Side-chain substitutions in a minibinder against a winged helix-turn-helix regulator

The target was a winged helix-turn-helix transcriptional regulator from Cyanophyceae.

Target sequence: MEMNLSPDELESLANRFKILGEPARLQILSSICGGERNVQEICDRTGLNQANVSKHLRLLKDAKIVACKRVGVCRYYRVIDPDLLGLCVSARHLLQDRKILAHS

Starting binder sequence: SPQPAPSDVRRLKRLMAEFMGLLGEAGRLKVAGDRPGMLRTLDKVISVARKISPLAKKMARDAREAEAALQ

Backbone model:
């Protein structure tokens, strides 16, 4: 990943890694990188209790990292931050076929 | 215009490479069904992220201060 080192880009990088530096938030983001999930589904996938998950989702939503939509009585969350979506895709490639990107 | 210190840039690049490598390892362990190994590796990912964030913030602050000094 090439990095632009402007002050604004460095500040953005610092904020993203502050978000990623919290175990619960990293697990929650990982559980919804592939699609929308409600709180119960996130709890099931992460092993975190509902109060913990709800607290972190509120923080992520307030930071505009995730968006919430209501379907009936359930709220569904998805990642909307374009830089974090790029990181999720890169990590998935690293897991399965990152070496293909380096083949040239 | 002012550039971050070369030692900070080298450290940031090294930490970013470590983060990506550990994240890949955690993913392999998840796919293999080794949840304890995956969680231990995620702890390392978190530790590296916690080093990257303040370093990037320091580098941003240093660059802004250097820009202000040139004005």
């Amino acid at each position: 990943m090439e990095m632009n080192l402007s002050p604004d880009e460095l500040e953005s990088l610092a904020n993203r890694f502050k978000i990623l530096g919290e175990p619960a938030r990293l697990q929650i983001l990982s559980s919804i990188c592939g699609g929308e999930r409600n709180v119960q589904e996130i709890c099931d996938r992460t092993g975190l209790n509902q109060a913990n998950v709800s607290k972190h989702l509120r923080l992520l939503k307030d930071a505009k990292i995730v968006a919430c939509k209501r379907v009936g009585v359930c709220r569904y969350y998805r990642v909307i931050d374009p830089d974090l979506l790029g990181l999720c895709v890169s990590a998935r490639h690293l897991l399965q076929d990152r070496k293909i990107l380096a083949h040239s | 215009s002012p550039q971050p210190a070369p030692s900070d840039v080298r450290r940031l690049k090294r930490l970013m490479a470590e983060f990506m490598g550990l994240l890949g390892e955690a993913g392999r362990l998840k796919v293999a069904g080794d949840r304890p190994g995956m969680l231990r590796t995620l702890d390392k990912v978190i530790s590296v992220a916690r080093k990257i964030s303040p370093l990037a913030k320091k580098m941003a602050r240093d660059a802004r201060e250097a820009e202000a000094a040139l004005q």

All the structures and binding effects described here were computed, and none were measured.

The first mutant put proline in place of the binder's Leu39, a helix 2 residue with no consistent contact with the target. It behaved, in prediction, as a binder equivalent to the starting design, which remained the incumbent, meaning the best design so far. The proline found no lasting partner either, although the binder shifted and its Phe19 and Arg50 stopped packing against target Leu87 and Gly21, respectively. Proline usually strains a helix, and the contacts did not explain why it was tolerated here.

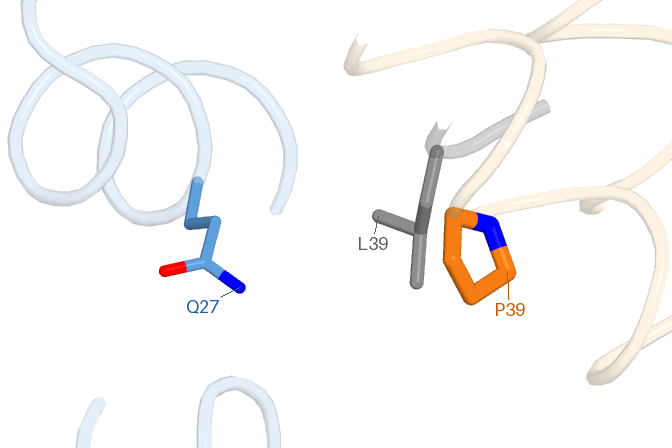
Proline in place of binder Leu39, with the old side chain in gray, the new one in orange and target Gln27 in blue. Each close-up shows one of several predicted models, with close polar atoms joined by dashes; the description keeps to bonds found in a majority of the models.

Next came aspartate in place of Ala56, which sat on binder helix 2 against target Leu13 and Ala14. With this substitution, predicted binding suffered greatly. The mutant could not be placed reliably on the target, probably because a snug, nonpolar spot suited to a methyl group could not take a larger, charged side chain.

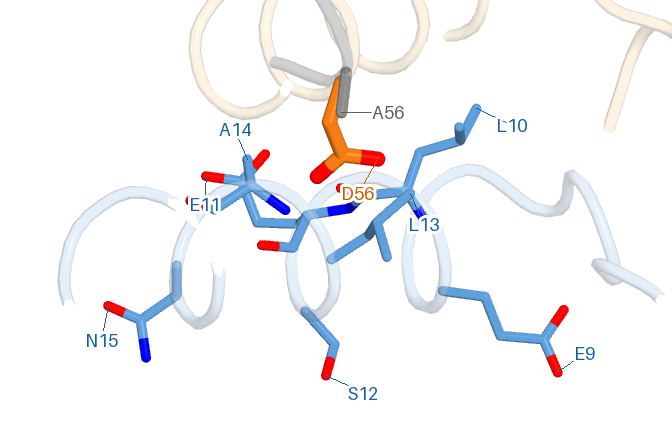
Aspartate in place of binder Ala56, overlaid on the incumbent's pose beside target Leu13, Ala14 and their neighbors.

Serine in place of the binder's Glu67 altered a helix 2 residue that only grazed target Pro7. Benchmarked against the incumbent, the mutant ranked about equally for predicted binding and was not kept. The serine made no stable contact, and binder Ala63 came away from target Pro7, suggesting that this end of the helix contributed little.

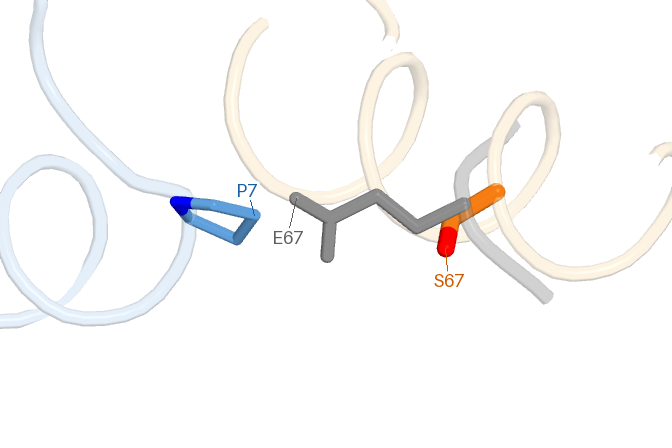
Serine in place of binder Glu67, shown with target Pro7.

The following mutant combined asparagine in place of Met20, on binder helix 1, with alanine in place of Val45, on helix 2. The methionine had rested against target Leu87, while the valine had brushed target Leu26. The pair behaved as a greatly improved binder in the predictions and became the incumbent.

The asparagine had no steady partner and the alanine still only brushed Leu26, but the binder settled into a different pose. Its Lys30 and Arg35 formed hydrogen bonds to the backbone of target Ser30 and Arg45, respectively, and its Leu39 met target Gln27. In exchange, binder Phe19 left target Leu87 and binder Ala49 left target Leu20. The gain plausibly came from this reseating, though neither substitution could be credited alone.

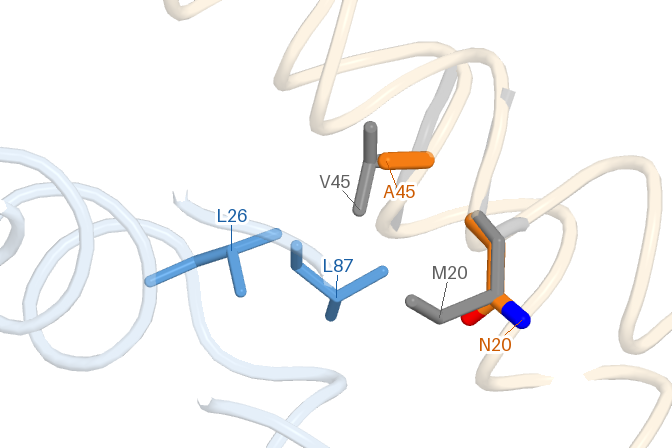
Asparagine in place of binder Met20 and alanine in place of Val45, with the old binder overlaid on the new pose near target Leu26 and Leu87.

Glutamate was then tried in place of Met16, a binder helix 1 residue that now leaned on target Leu13. Here predicted binding improved, and the substitution was carried forward. The glutamate only skimmed target Met3, Leu13 and Phe17, while binder Leu42 lost its contact with target Gln27. A charged side chain may have suited a partly exposed position, but the contacts offered no clear reason for the gain.

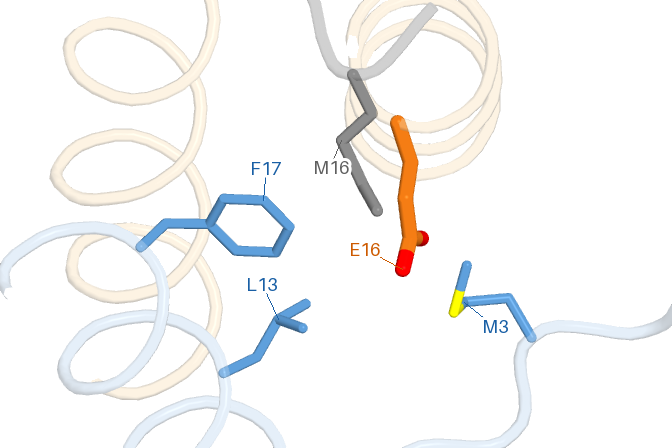
Glutamate in place of binder Met16, shown with target Met3, Leu13 and Phe17.

Methionine in place of Ile46 changed a binder helix 2 residue that lay across target Gly21, Glu22, Pro23 and Leu26. Against the incumbent, this mutant ranked far lower for computed binding. The methionine kept only Gly21 and Pro23 as partners, although binder Leu42 regained target Gln27. The target turned from one helix into the next here, and probably offered no pocket deep enough for a long, flexible side chain.

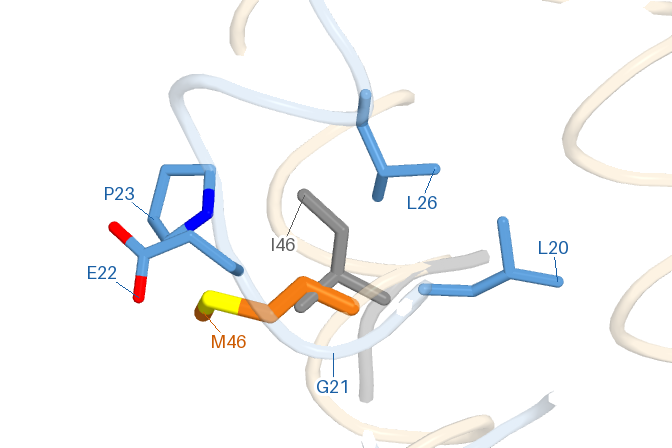
Methionine in place of binder Ile46, shown with target Gly21, Glu22, Pro23 and Leu26.

One turn along the same helix, tyrosine went in place of the binder's Ala49, which touched target Phe17. The mutant was predicted to behave as a severely compromised binder. No dependable pose emerged, and the likeliest reading was that an aromatic ring could not fit where the helix ran so close to the target.

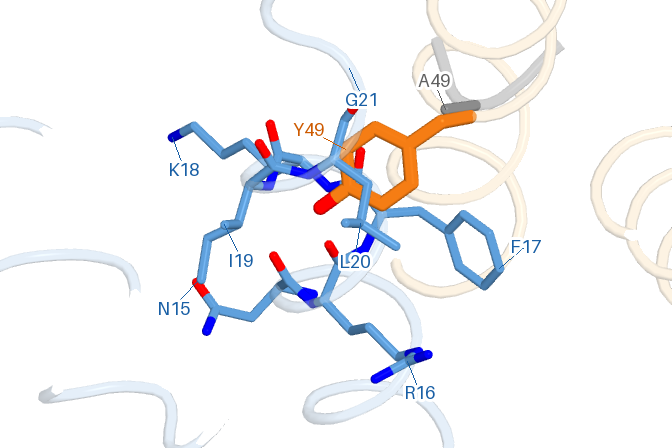
Tyrosine in place of binder Ala49, overlaid on the incumbent's pose beside target Phe17, Leu20, Gly21 and nearby residues.

Another mutant carried methionine in place of the binder's Ala56, the residue facing target Leu13 and Ala14. Modelled binding suffered heavily, and the arrangement of the complex was uncertain. Since a nonpolar replacement had failed as well as a charged one, size seemed to be the shared problem.

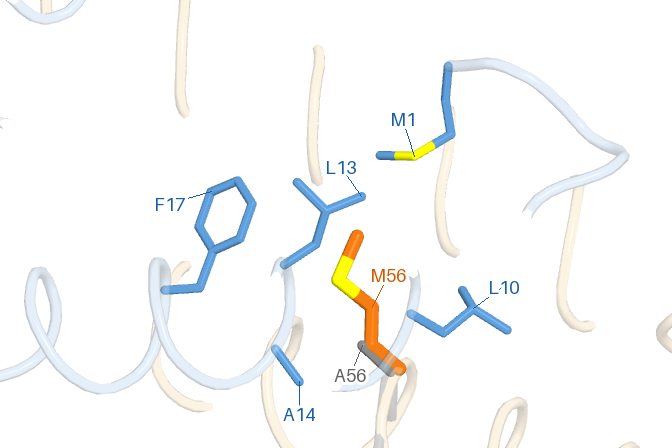
Methionine in place of binder Ala56, shown with target Leu10, Leu13, Ala14 and Phe17.

On binder helix 1, asparagine went in place of Gly27, which made glancing contact with target Gly86, Leu87 and Ser90. Compared with the incumbent, the mutant ranked lower for predicted binding. The asparagine just reached target Val89. Elsewhere, binder Glu16 met target Met1, binder Leu42 met target Gln27, and binder Arg35 hydrogen-bonded to the backbone of target Thr46. These added contacts left the decline unexplained.

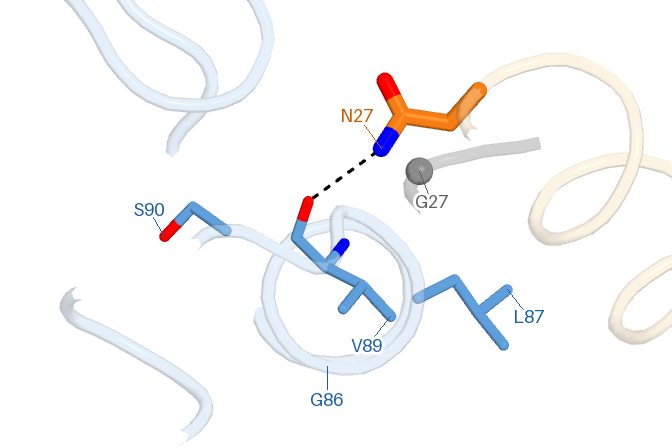
Asparagine in place of binder Gly27, shown with target Gly86, Leu87, Val89 and Ser90.

Alanine in place of the binder's Ile46 shortened the side chain covering target Gly21, Glu22, Pro23 and Leu26. This mutant behaved as an improved binder in the predictions and took over as the incumbent. The alanine gave up Leu26 but held the rest. Around it, binder Asp43 packed against target Pro23, binder Leu42 against target Gln27, and binder Arg35 bonded to the backbone of target Thr46. The smaller residue probably let helix 2 sit closer to the target's turn.

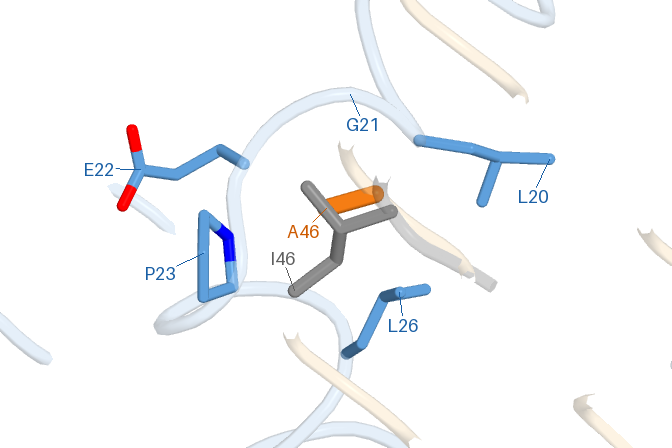
Alanine in place of binder Ile46, shown with target Gly21, Glu22, Pro23 and Leu26.

Two substitutions on binder helix 2 followed together: arginine in place of Asp43, which touched target Pro23, and valine in place of Ile52, which touched target Phe17. Predicted binding was essentially unaffected, and neither was kept. Both new residues retained the old partners, while binder Glu16 gained target Phe17 and binder Val31 gained target Ala91. The charge reversal and the shorter side chain both appeared tolerable, though opposing effects could have cancelled.

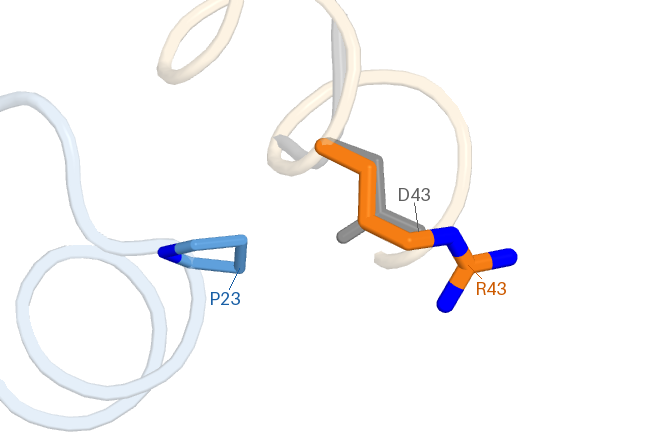
Arginine in place of binder Asp43, shown with target Pro23.

Leucine then went in place of the binder's Ala46, which sat against target Gly21, Glu22 and Pro23. Benchmarked against the incumbent, it ranked far lower for modelled binding. The leucine added target Leu26 to those contacts, but binder Leu42 lost target Leu26 and Gln27, and binder Arg35 lost its bond to target Thr46. The extra bulk seemed to prop the neighboring stretch of helix away from the target.

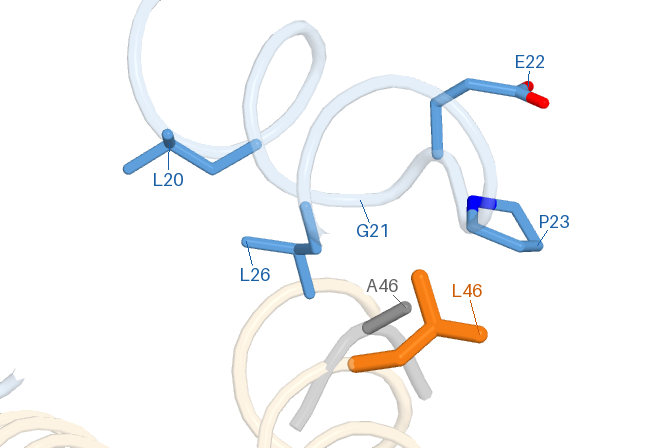
Leucine in place of binder Ala46, shown with target Gly21, Glu22, Pro23 and Leu26.

Asparagine in place of the binder's Gly27 returned, this time with alanine in place of Pro54 on helix 2. The glycine had lightly touched target Gly86, Leu87 and Val89, and the proline had no regular contact. The mutant behaved as a binder predicted to be equivalent to the incumbent, which stayed. The asparagine packed against target Leu87, the alanine remained without a partner, and binder Ala49 lost target Phe17. The earlier penalty for asparagine might have been offset by removing the proline or by the alanine now at binder position 46; this comparison could not separate the two.

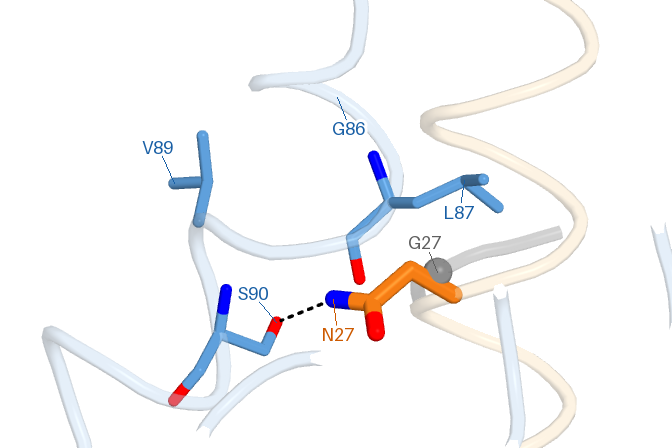
Asparagine in place of binder Gly27 in the double mutant, shown with target Gly86, Leu87, Val89 and Ser90.

Alanine in place of Ile52 trimmed a binder helix 2 side chain resting on target Phe17. Computed binding was largely unaffected, and the incumbent stood. The alanine still reached Phe17, and binder Glu16 joined it there, while binder Ser53 and Ala56 lost their packing against target Ala14 and Leu13, respectively. As the valine mutant had hinted, bulk at this position appeared dispensable.

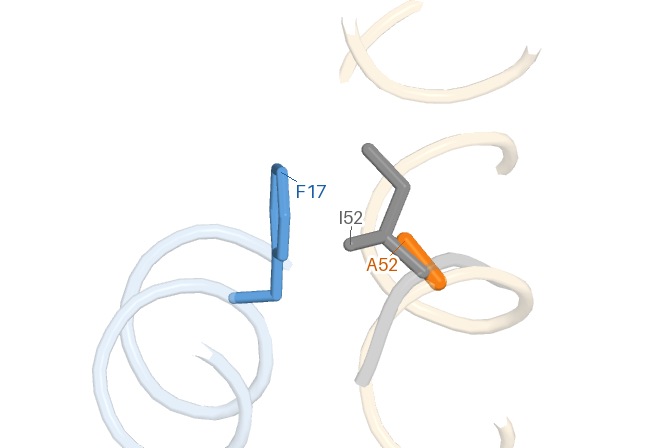
Alanine in place of binder Ile52, shown with target Phe17.

On binder helix 1, methionine went in place of Lys13, which made only faint contact with target Met3. Set against the incumbent, the mutant ranked about equally for predicted binding and was not retained. The two methionines packed together, but a contact so near the target's chain end, which may be mobile, was perhaps worth little.

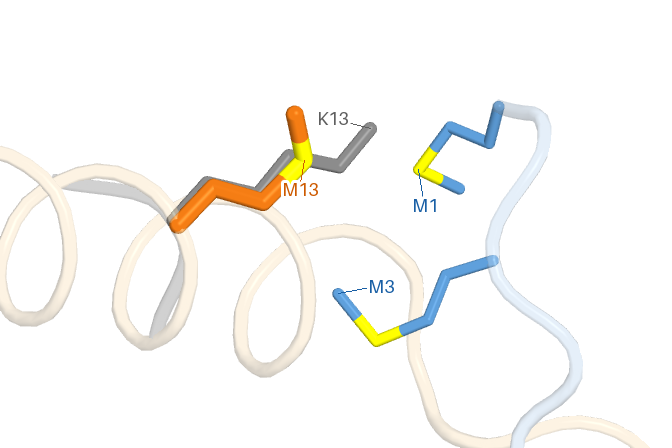
Methionine in place of binder Lys13, shown with target Met1 and Met3.

Valine in place of the binder's Ala46 again changed the residue over target Gly21, Glu22 and Pro23. In prediction it behaved as a binder on a par with the incumbent, so alanine stayed. The valine also reached target Leu26, binder Val31 gained target Leu94, and binder Asp43 lost target Pro23. Valine was apparently short enough to fit without displacing binder Leu42 and Arg35 as leucine had.

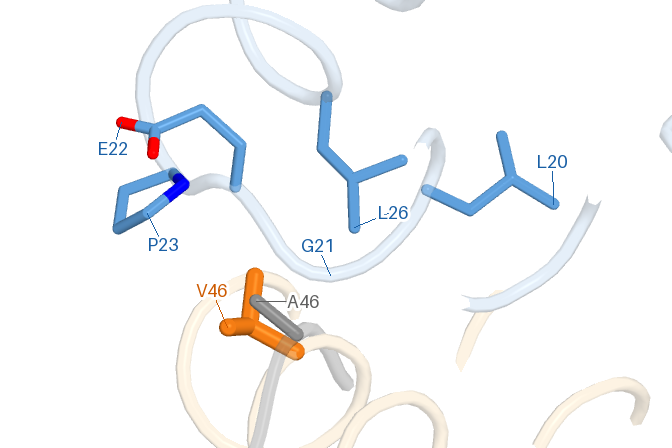
Valine in place of binder Ala46, shown with target Gly21, Glu22, Pro23 and Leu26.

The best design overall carried glutamate in place of Met16, asparagine in place of Met20, and alanine in place of both Val45 and Ile46. It ranked far above the start for predicted binding, and its interface was modelled with confidence.

Final binder sequence: SPQPAPSDVRRLKRLEAEFNGLLGEAGRLKVAGDRPGMLRTLDKAASVARKISPLAKKMARDAREAEAALQ

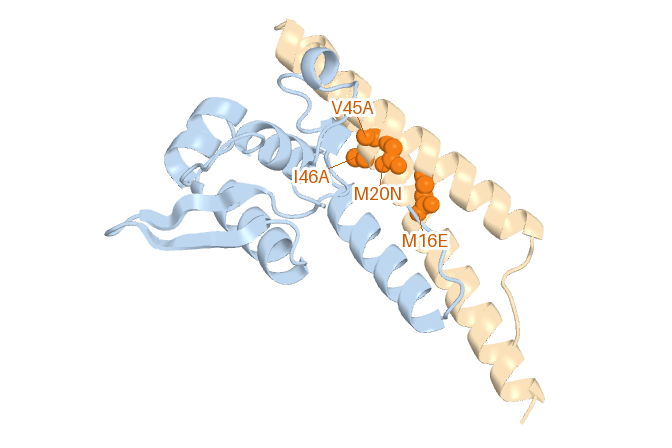
The final complex, with the target in pale blue, the binder in pale orange and the side chains that differ from the start as orange spheres.

The predictions favored a binder whose helix 2 lay close to the target, with small side chains at the tightest points. Binder Ala49 faced target Phe17 and Leu20, and binder Ala56 faced target Leu13 and Ala14. At binder position 46, over target Gly21 to Pro23, alanine and valine did best, isoleucine did less well, and methionine and leucine did poorly.

Larger nonpolar residues surrounded these points in the favored design: binder Leu12 on target Met3 and Leu13, Phe19 on target Phe17 and Leu20, Leu23 on target Gly86 and Leu87, Leu39 and Leu42 around target Gln27, and Met59 on target Leu10. The binder's Lys30, Arg35, Arg50 and Ser53 hydrogen-bonded to the target backbone, and its Arg64 formed salt bridges with target Asp8 and Glu11. Most of these were never varied, so their value was inferred from the modelled structure alone.

The predictions were tolerant of the changes tried at binder positions 13, 43, 52 and 67. They preferred glutamate to methionine at 16, and favored asparagine at 20 together with alanine at 45, while glycine was the safer choice at 27. Above all, they favored avoiding long or bulky side chains at 46, 49 and 56, where there appeared to be little room to spare.